# Mutating a minibinder against N5-carboxyaminoimidazole ribonucleotide mutase

The surface covered by this 72-residue minibinder is a patchwork of helices and loops on N5-carboxyaminoimidazole ribonucleotide mutase from Thermotoga maritima. It presents methionine, phenylalanine and leucine side chains among polar groups, and the binder lays two helices across it.

Target sequence: MPRVGIIMGSDSDLPVMKQAAEILEEFGIDYEITIVSAHRTPDRMFEYAKNAEERGIEVIIAGAGGAAHLPGMVASITHLPVIGVPVKTSTLNGLDSLFSIVQMPGGVPVATVAINNAKNAGILAASILGIKYPEIARKVKEYKERMKREVLEKAQRLEQIGYKEYLNQKE

Starting binder: SPPGRLTPAQRRFAIRPARRLRRSFQRKTRALIRAVARADGDPDSPSVRLLREIYRRGTAGYFDLIRSIAAN

A model of the two together, with the target as the first chain:
């Protein structure tokens, strides 16, 4: 049964939103990923938000571009945590998306990540689940330790061989 | 109602939060426009013009959403 629901307003958001799926797969977290358009399928949006908890979902990741109302509308209907991913737009580069998601009234929180950063939405969802599931908490901690080690290894190599040799060897 | 459509009660329930979200968006974005206009000393600065475009697009989007819910 999926613990995380990844939703987006259009299939055009999928290249961004797949990053959440990819990191959740790395953590071994069950998820579903689908399209829920607030404007074109408001009934589906309502039913998704209303029924998510009884279906076993514990965190919702909602991506939207432009007049990005999906995250706020879902957060208005469900009590589950909602993480909003503003998706970049051609016209305003995702500033419209960002403001549509963060400008929520009191009582309707959406935890919002940077424009296009669905990977961080996945990590945050895992962190939330890690409060309840120690095995998930361990995987998130291990991921952060791996990132630290990778940076330190690159720093040590650059200091050892210098920037000219480093750039010539870089993969 | 047909399967996959909102009932009249569900439609009324969904319209209320959509209107509340629109009002909050408008209020907060107008406040930001005023603050940036004051900081720039220019009510027509490039930053203010950008925020007004965001306001217009977000407002239009909310009205489209409310219309879609009402028509479903």
């Amino acid at each position: 049964m999926p613990r995380v629901g990844i939703i987006m307003g259009s299939d055009s958001d999928l290249p961004v939103m797949k990053q959440a799926a990819e990191i959740l797969e790395e953590f071994g977290i069950d998820y579903e990923i689908t399209i829920v358009s607030a404007h074109r399928t408001p009934d589906r949006m309502f039913e998704y938000a209303k029924n998510a908890e009884e279906r076993g979902i514990e965190v919702i990741i909602a991506g939207a571009g432009g007049a990005a109302h999906l995250p706020g509308m879902v957060a208005s209907i469900t009590h589950l945590p909602v993480i909003g991913v503003p998706v970049k737009t051609s016209t305003l580069n995702g500033l419209d998306s960002l403001f549509s998601i963060v400008q929520m009234p009191g009582g309707v929180p959406v935890a919002t990540v940077a424009i296009n950063n669905a990977k961080n939405a996945g990590i945050l969802a895992a962190s939330i689940l890690g409060i309840k599931y120690p095995e998930i908490a361990r995987k998130v901690k291990e991921y952060k330790e791996r990132m630290k080690r990778e940076v330190l290894e690159k720093a040590q190599r650059l200091e050892q061989i210098g920037y000219k040799e480093y750039l010539n060897q870089k993969e | 109602s047909p399967p996959g459509r909102l009932t009249p009660a569900q439609r009324r329930f969904a319209i209320r939060p959509a209107r509340r979200l629109r009002r909050s968006f408008q209020r907060k974005t107008r406040a930001l426009i005023r603050a940036v206009a004051r900081a720039d000393g220019d009510p027509d600065s490039p930053s203010v013009r950008l925020l007004r475009e965001i306001y217009r697009r977000g407002t239009a989007g909310y009205f489209d959403l409310i219309r879609s819910i009402a028509a479903n």

All structures and binding effects described here are computed rather than measured. Each variant is built on, and compared with, the best design so far, called the parent. Mutations are always in the binder.

## Variant 1: F25H and L65H

Binder F25, in helix 1, rests against target F99, S100 and Q103, while binder L65, in helix 2, meets target A38, H39, H69 and M73. Checked in silico, the pair of histidines looks like a large downgrade. The variant cannot be placed reliably on the target, so its contacts are unknown. Making two hydrophobic contact residues polar may be too costly, though either mutation could be responsible. The starting design remains the parent.

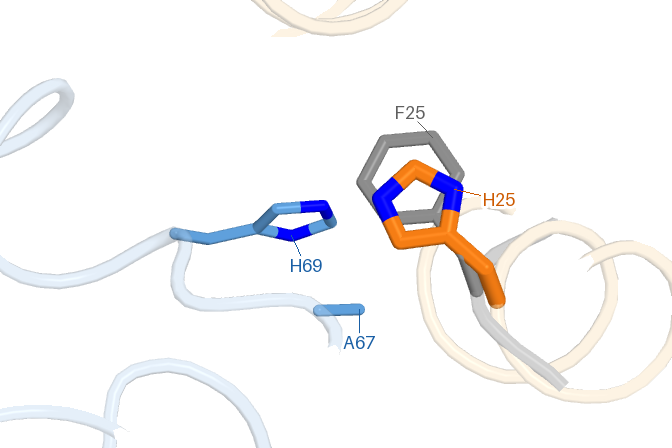
F25H near target A67 and H69, with the old binder laid onto the new pose; the old side chain is gray, the new one orange and target residues blue. Here and below, any dashes link polar atoms that lie close in one sampled model; some don't hold up in repeat predictions, and the text doesn't count them.

## Variant 2: L50T

Binder L50, in helix 2, only grazes target L92 and L95. The predicted outcome of L50T is no real change in binding. Threonine still brushes L95, and so peripheral a position probably has little to lose. The mutation is not kept.

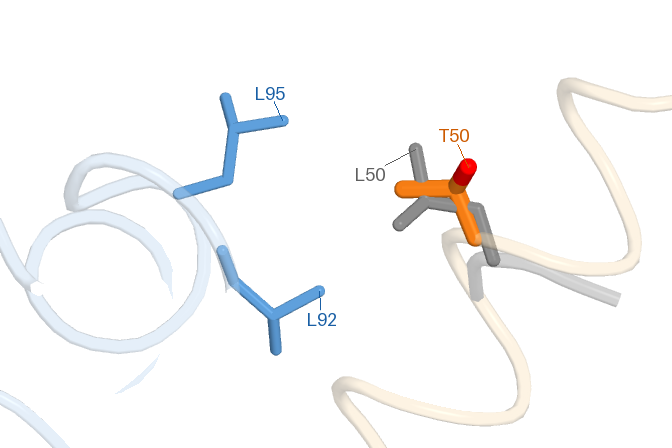
L50T beside target L92 and L95.

## Variant 3: G4H and R20V

Binder G4, in the opening loop, just reaches target D43. Binder R20, in helix 1, lies against target P105 and hydrogen-bonds to the G106 backbone. The bottom line on this pair is that predicted binding is unaffected. Histidine stays marginal, and valine keeps the P105 contact without the hydrogen bond, which suggests that bond is dispensable. The parent stands.

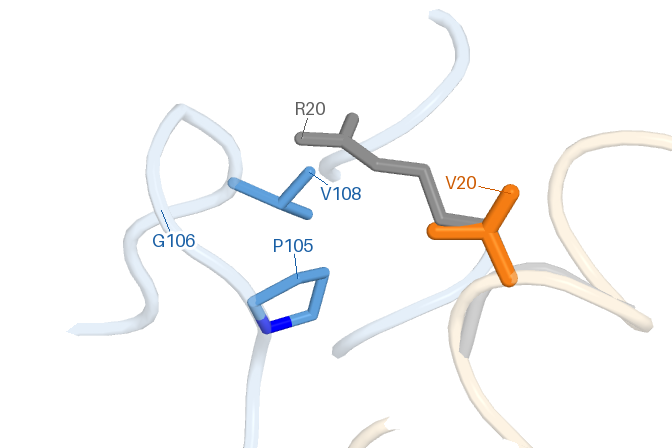
R20V with target P105, G106 and V108.

## Variant 4: P17A and E53R

Binder P17, within helix 1, touches target S76, and binder E53, in helix 2, touches target L92. Together, these mutations greatly increase the binder's predicted affinity. Alanine settles against target M73, binder F13 picks up S76, and arginine only skims target T91 and L92. Proline lacks the amide hydrogen that helices use for backbone bonding, so alanine may let the helix sit better, although this variant alone cannot divide the credit. Both mutations are carried forward.

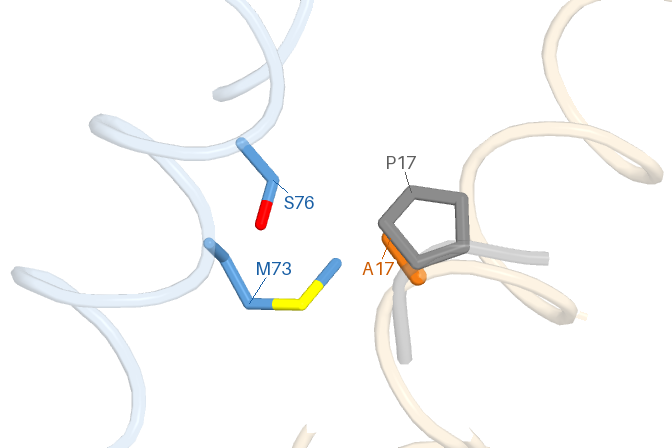
P17A with target M73 and S76.

## Variant 5: A17L

Binder A17 presents a single methyl group to target M73. In silico, leucine here looks like a probable downgrade. It reaches target M73, S76 and I77, but binder F13 loses its hold on S76 and I77. The larger side chain may simply displace a useful neighbor. Alanine stays.

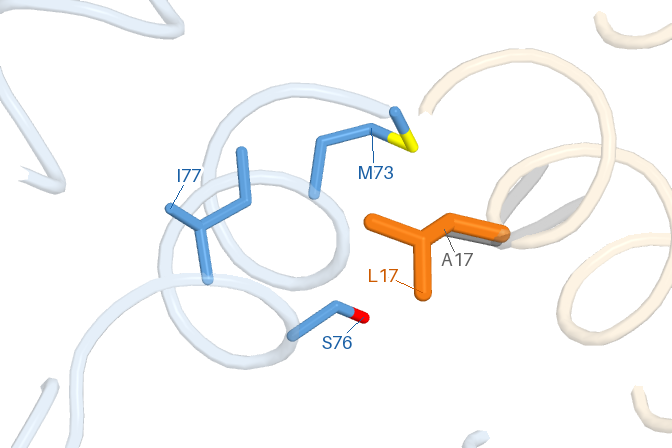
A17L with target M73, S76 and I77.

## Variant 6: R53Y and Y62T

In helix 2, binder R53 lightly touches target T91 and L92, and binder Y62 leans on target H69. The computed outcome of the two mutations is a loss of binding. The new tyrosine rests on L92, while threonine retains H69 and hydrogen-bonds to it through the binder backbone. These contacts do not explain the loss, though the missing aromatic bulk at position 62 is a candidate. Neither mutation is kept.

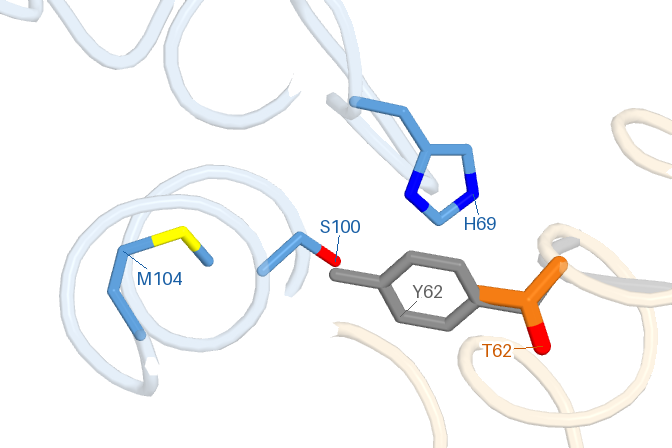
Y62T with target H69, S100 and M104.

## Variant 7: S24K

Binder S24, in helix 1, hydrogen-bonds to the backbone of target Q103 and touches P105. The bottom line on S24K is poorer predicted binding. Lysine lies along target M104 and P105 but gives up the hydrogen bond. A short hydroxyl probably suits this close approach to the target loop better than a long, charged chain does. Serine is retained.

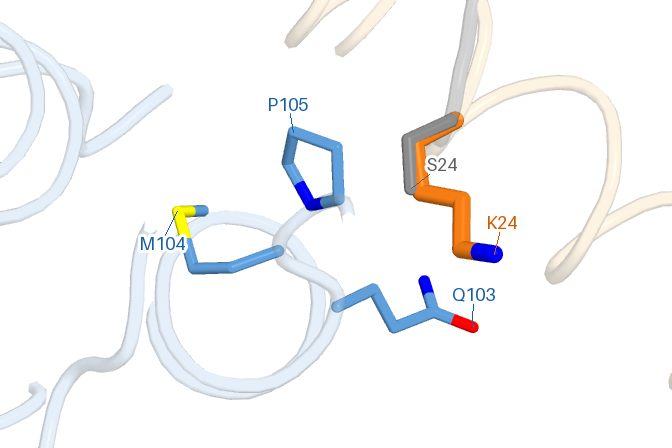
S24K beside target Q103, M104 and P105.

## Variant 8: L21H

Binder L21, in helix 1, sits among target G72, M73, M104 and P105. The L21H mutation leaves predicted affinity essentially unaltered. Histidine keeps those neighbors and adds a hydrogen bond to target S76. That bond may only repay the cost of stripping water from a polar ring. The parent is unchanged.

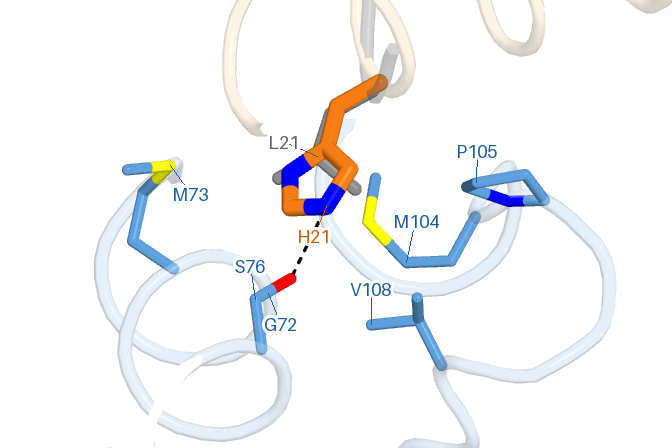
L21H among target G72, M73, S76, M104 and P105.

## Variant 9: R57K

Binder R57, in helix 2, lies against target L92. Checked in silico, R57K looks like a slight upgrade. Lysine hydrogen-bonds to target T91 and forms a salt bridge with D96. Both side chains are positive, so the difference is probably geometric, with the shorter lysine placing its charge nearer the carboxylate. This variant becomes the parent.

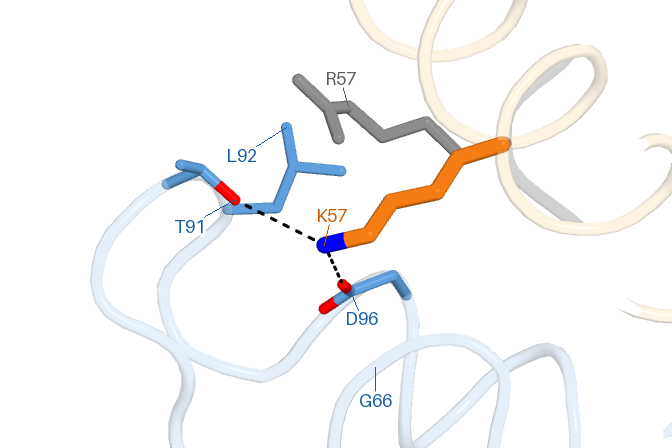
R57K with target G66, T91, L92 and D96.

## Variant 10: L21H alongside K57

In the new parent, binder L21 still nestles against target G72, M73, M104 and P105. The modelled outcome of L21H is again no real change in binding. Histidine preserves the packing and bonds to target S76, while binder A18 loses contact with M73. Gains and costs appear to balance, and leucine stays.

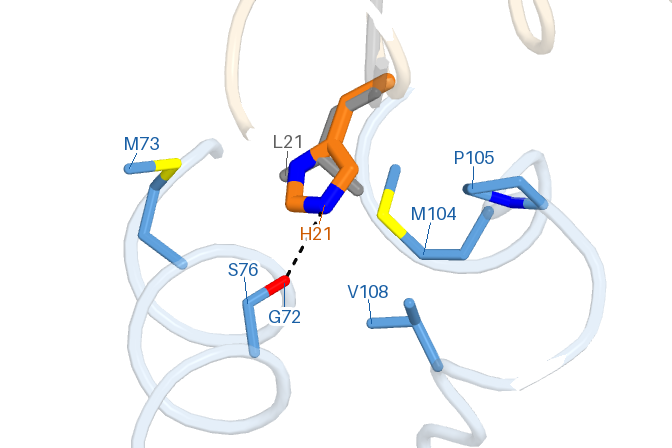
L21H in the K57 parent, with target G72, M73, S76, M104 and P105.

## Variant 11: L21V and S24M

Binder L21 spans the space from target G72 and M73 to M104 and P105, and binder S24 bonds to the target Q103 backbone. The bottom line on this pair is much poorer predicted binding. Both new side chains touch only M104 and P105: valine falls short of G72 and M73, and methionine cannot replace the hydroxyl's bond. Weakening two anchors one helical turn apart plausibly explains the size of the drop, but their shares are unknown. Both mutations are discarded.

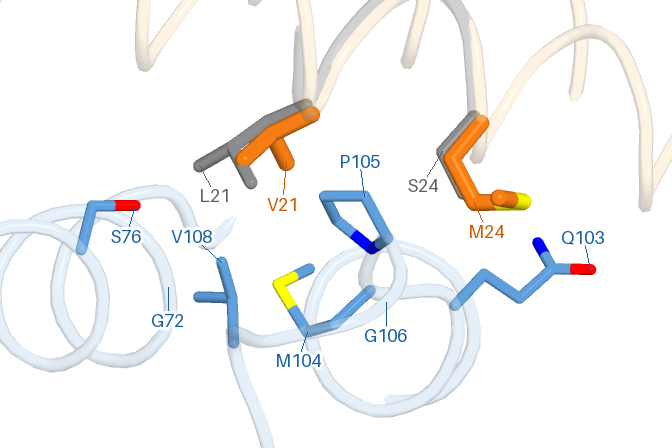
L21V and S24M with target G72, S76, Q103, M104 and P105.

## Variant 12: R53E and K57R

These mutations restore two starting residues. In the parent, binder R53 touches target L92, and binder K57 engages target T91 and D96. The double reversion does not appreciably alter predicted affinity. Glutamate keeps L92, and arginine touches T91 without the salt bridge, consistent with that bridge being a small contribution. The parent stands.

This variant differs from the starting binder only by P17A, yet it matches the parent. The large predicted gain in variant 4 can therefore be attributed mainly to P17A.

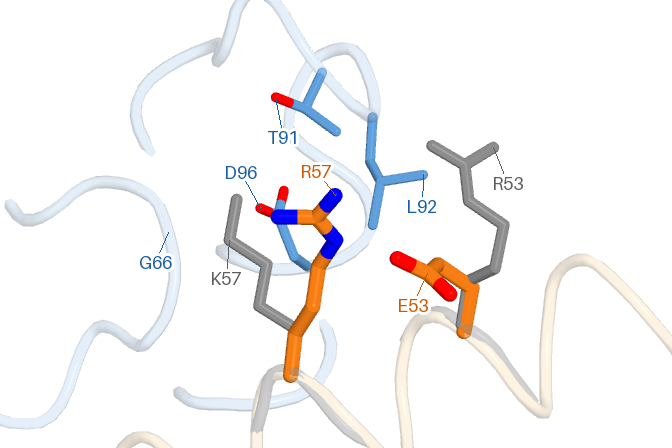
K57R and R53E with target G66, T91, L92 and D96.

## Variant 13: L21Q and R53T

Binder L21 occupies the site lined by target G72, M73, M104 and P105, and binder R53 rests on target L92. In silico, the pair looks like a wash. Glutamine loses M73 but hydrogen-bonds to the G72 backbone and to target S76, while threonine keeps L92. Polar bonds seem to compensate for lost packing at position 21. Neither mutation is adopted.

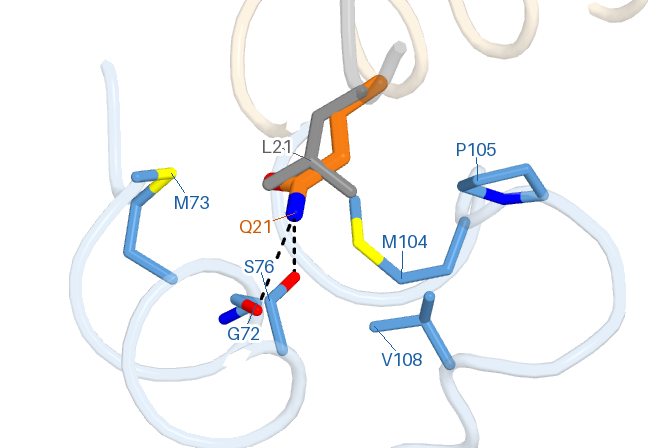
L21Q among target G72, M73, S76, M104 and P105.

## Variant 14: A14L and L21H

Binder A14, in helix 1, scarcely reaches target M73, while binder L21 contacts target G72, M73, M104 and P105. The predicted outcome of the pair is a slight gain in binding. The new leucine extends into a hydrophobic patch formed by target M45, F46, M73 and I77, and histidine again bonds to target S76. Because L21H alone is neutral on this same parent, A14L is the likely source of the gain. Both mutations pass into the new parent.

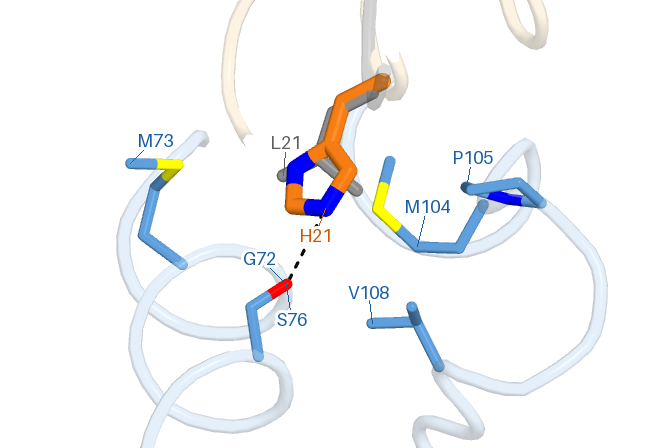
L21H in the variant that also carries A14L, with target G72, M73, S76, M104 and P105.

## Variant 15: K57H and L65V

Binder K57 bonds to target T91 and pairs with D96, and binder L65 covers target A38, H69 and M73. The bottom line here is poorer predicted binding. Histidine hydrogen-bonds to D96 and to the backbone of target A67, but the salt bridge is gone, and valine no longer reaches M73. Either loss could matter, although giving up the bridge costs little in variant 12, which casts suspicion on the valine. The parent is retained.

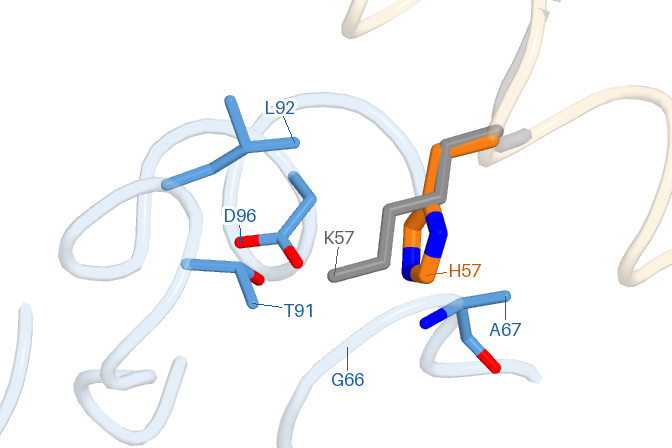
K57H with target A67, T91, L92 and D96.

## Variant 16: K28E and S68Y

Binder K28, in helix 1, lies along target Q103 and hydrogen-bonds to the M104 backbone. Binder S68, in helix 2, touches target H39. Together, the mutations decrease predicted affinity. Tyrosine keeps H39, but glutamate makes only glancing contact with Q103 and loses the bond. A carboxylate cannot donate a hydrogen bond to a backbone carbonyl, which may explain the result, though a cost from the bulky tyrosine is not excluded. Neither mutation is kept.

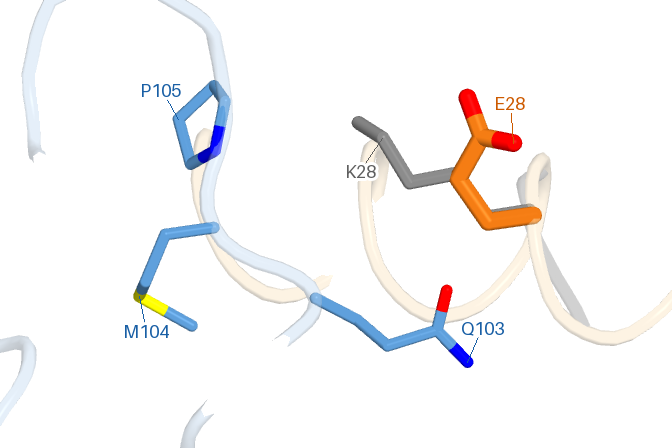
K28E beside target Q103, M104 and P105.

## Variant 17: H21Q and F25L

Binder H21 sits among target G72, M73, M104 and P105 and bonds to S76, while binder F25 meets target F99 and Q103. Checked in silico, this variant looks about even with the parent. Glutamine keeps the S76 bond and trades M73 for a bond to the G72 backbone. Leucine retains F99, suggesting that position 25 does not require an aromatic ring. The parent stays.

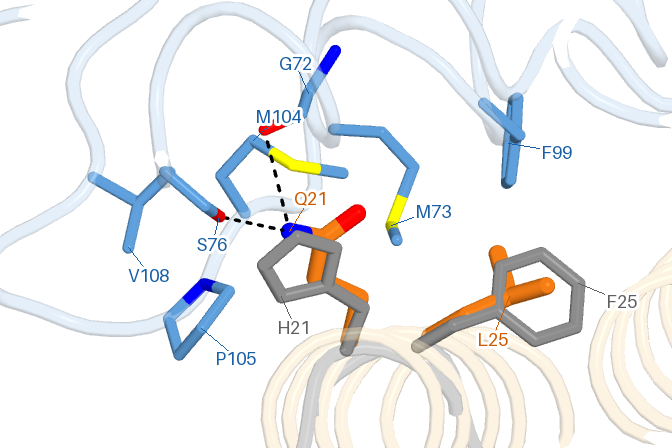
H21Q and F25L with target G72, M73, S76, F99, M104 and P105.

## Variant 18: F25H

Binder F25, in contact with target F99 and Q103, now changes on its own. The predicted outcome of F25H is no real change in binding. Histidine lets go of F99 and hydrogen-bonds to Q103, perhaps an even exchange. This points to L65H as the main problem in variant 1, with the caveat that the parents differ. The mutation is not carried forward.

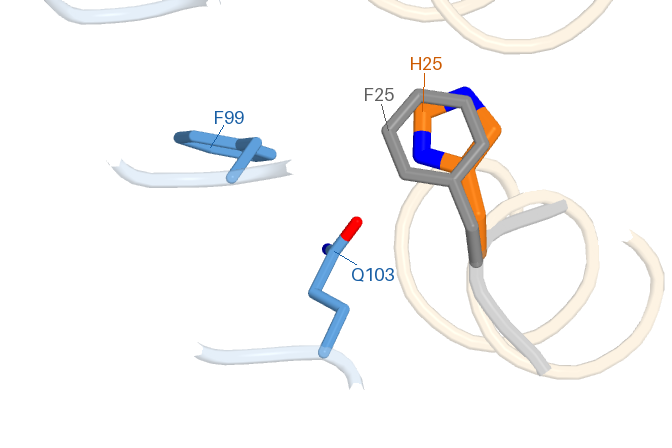
F25H with target F99 and Q103.

## The resulting design: A14L, P17A, L21H, E53R and R57K

The best design overall is variant 14. It is predicted to bind far better than the starting binder, and its interface is modelled with confidence.

Final sequence: SPPGRLTPAQRRFLIRAARRHRRSFQRKTRALIRAVARADGDPDSPSVRLLRRIYRKGTAGYFDLIRSIAAN

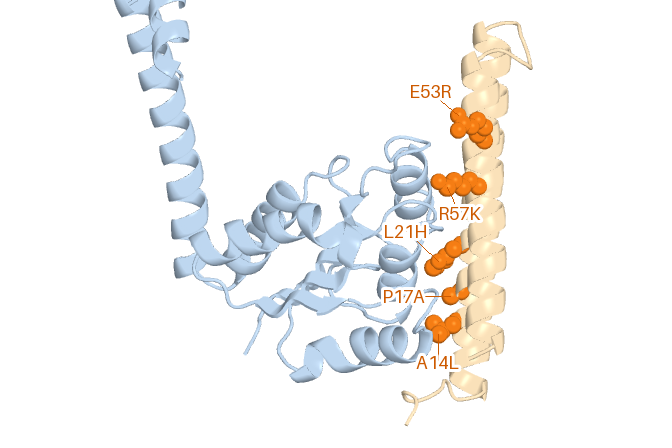
The whole final complex, with the target in pale blue, the binder in pale orange and the side chains that differ from the start as orange spheres.

## What this target wants from a binder

Above all, the predictions favor alanine at binder position 17, where helix 1 passes target M73 and S76. Proline is much less favorable there, and leucine is probably too large. Hydrophobic bulk appears better placed at binder position 14, where leucine joins binder F13 against target F46 and I77.

Along the target loop from Q103 to P105, the predictions favor side chains that donate hydrogen bonds to the backbone: a small serine at binder position 24 and, less certainly, lysine at 28. Binder position 21 accepts leucine, histidine or glutamine, all of which reach from this loop to target G72.

On helix 2, the models favor leucine at 65 against target A38, H69 and M73, and possibly tyrosine at 62, though both inferences rest on paired mutations. Lysine at binder position 57 adds a small predicted benefit opposite target D96. Binder L32, L51 and I54 cover target F99, but their importance is untested. Binder positions 4, 20, 25, 50 and 53 each tolerate substitution.

The predictions argue against long side chains at binder position 24 and, more tentatively, against valine at 21, an acid at 28, and a shorter or polar residue at 65. An added hydrogen bond or contact is not enough by itself to improve predicted binding, especially when it displaces packing that is already there.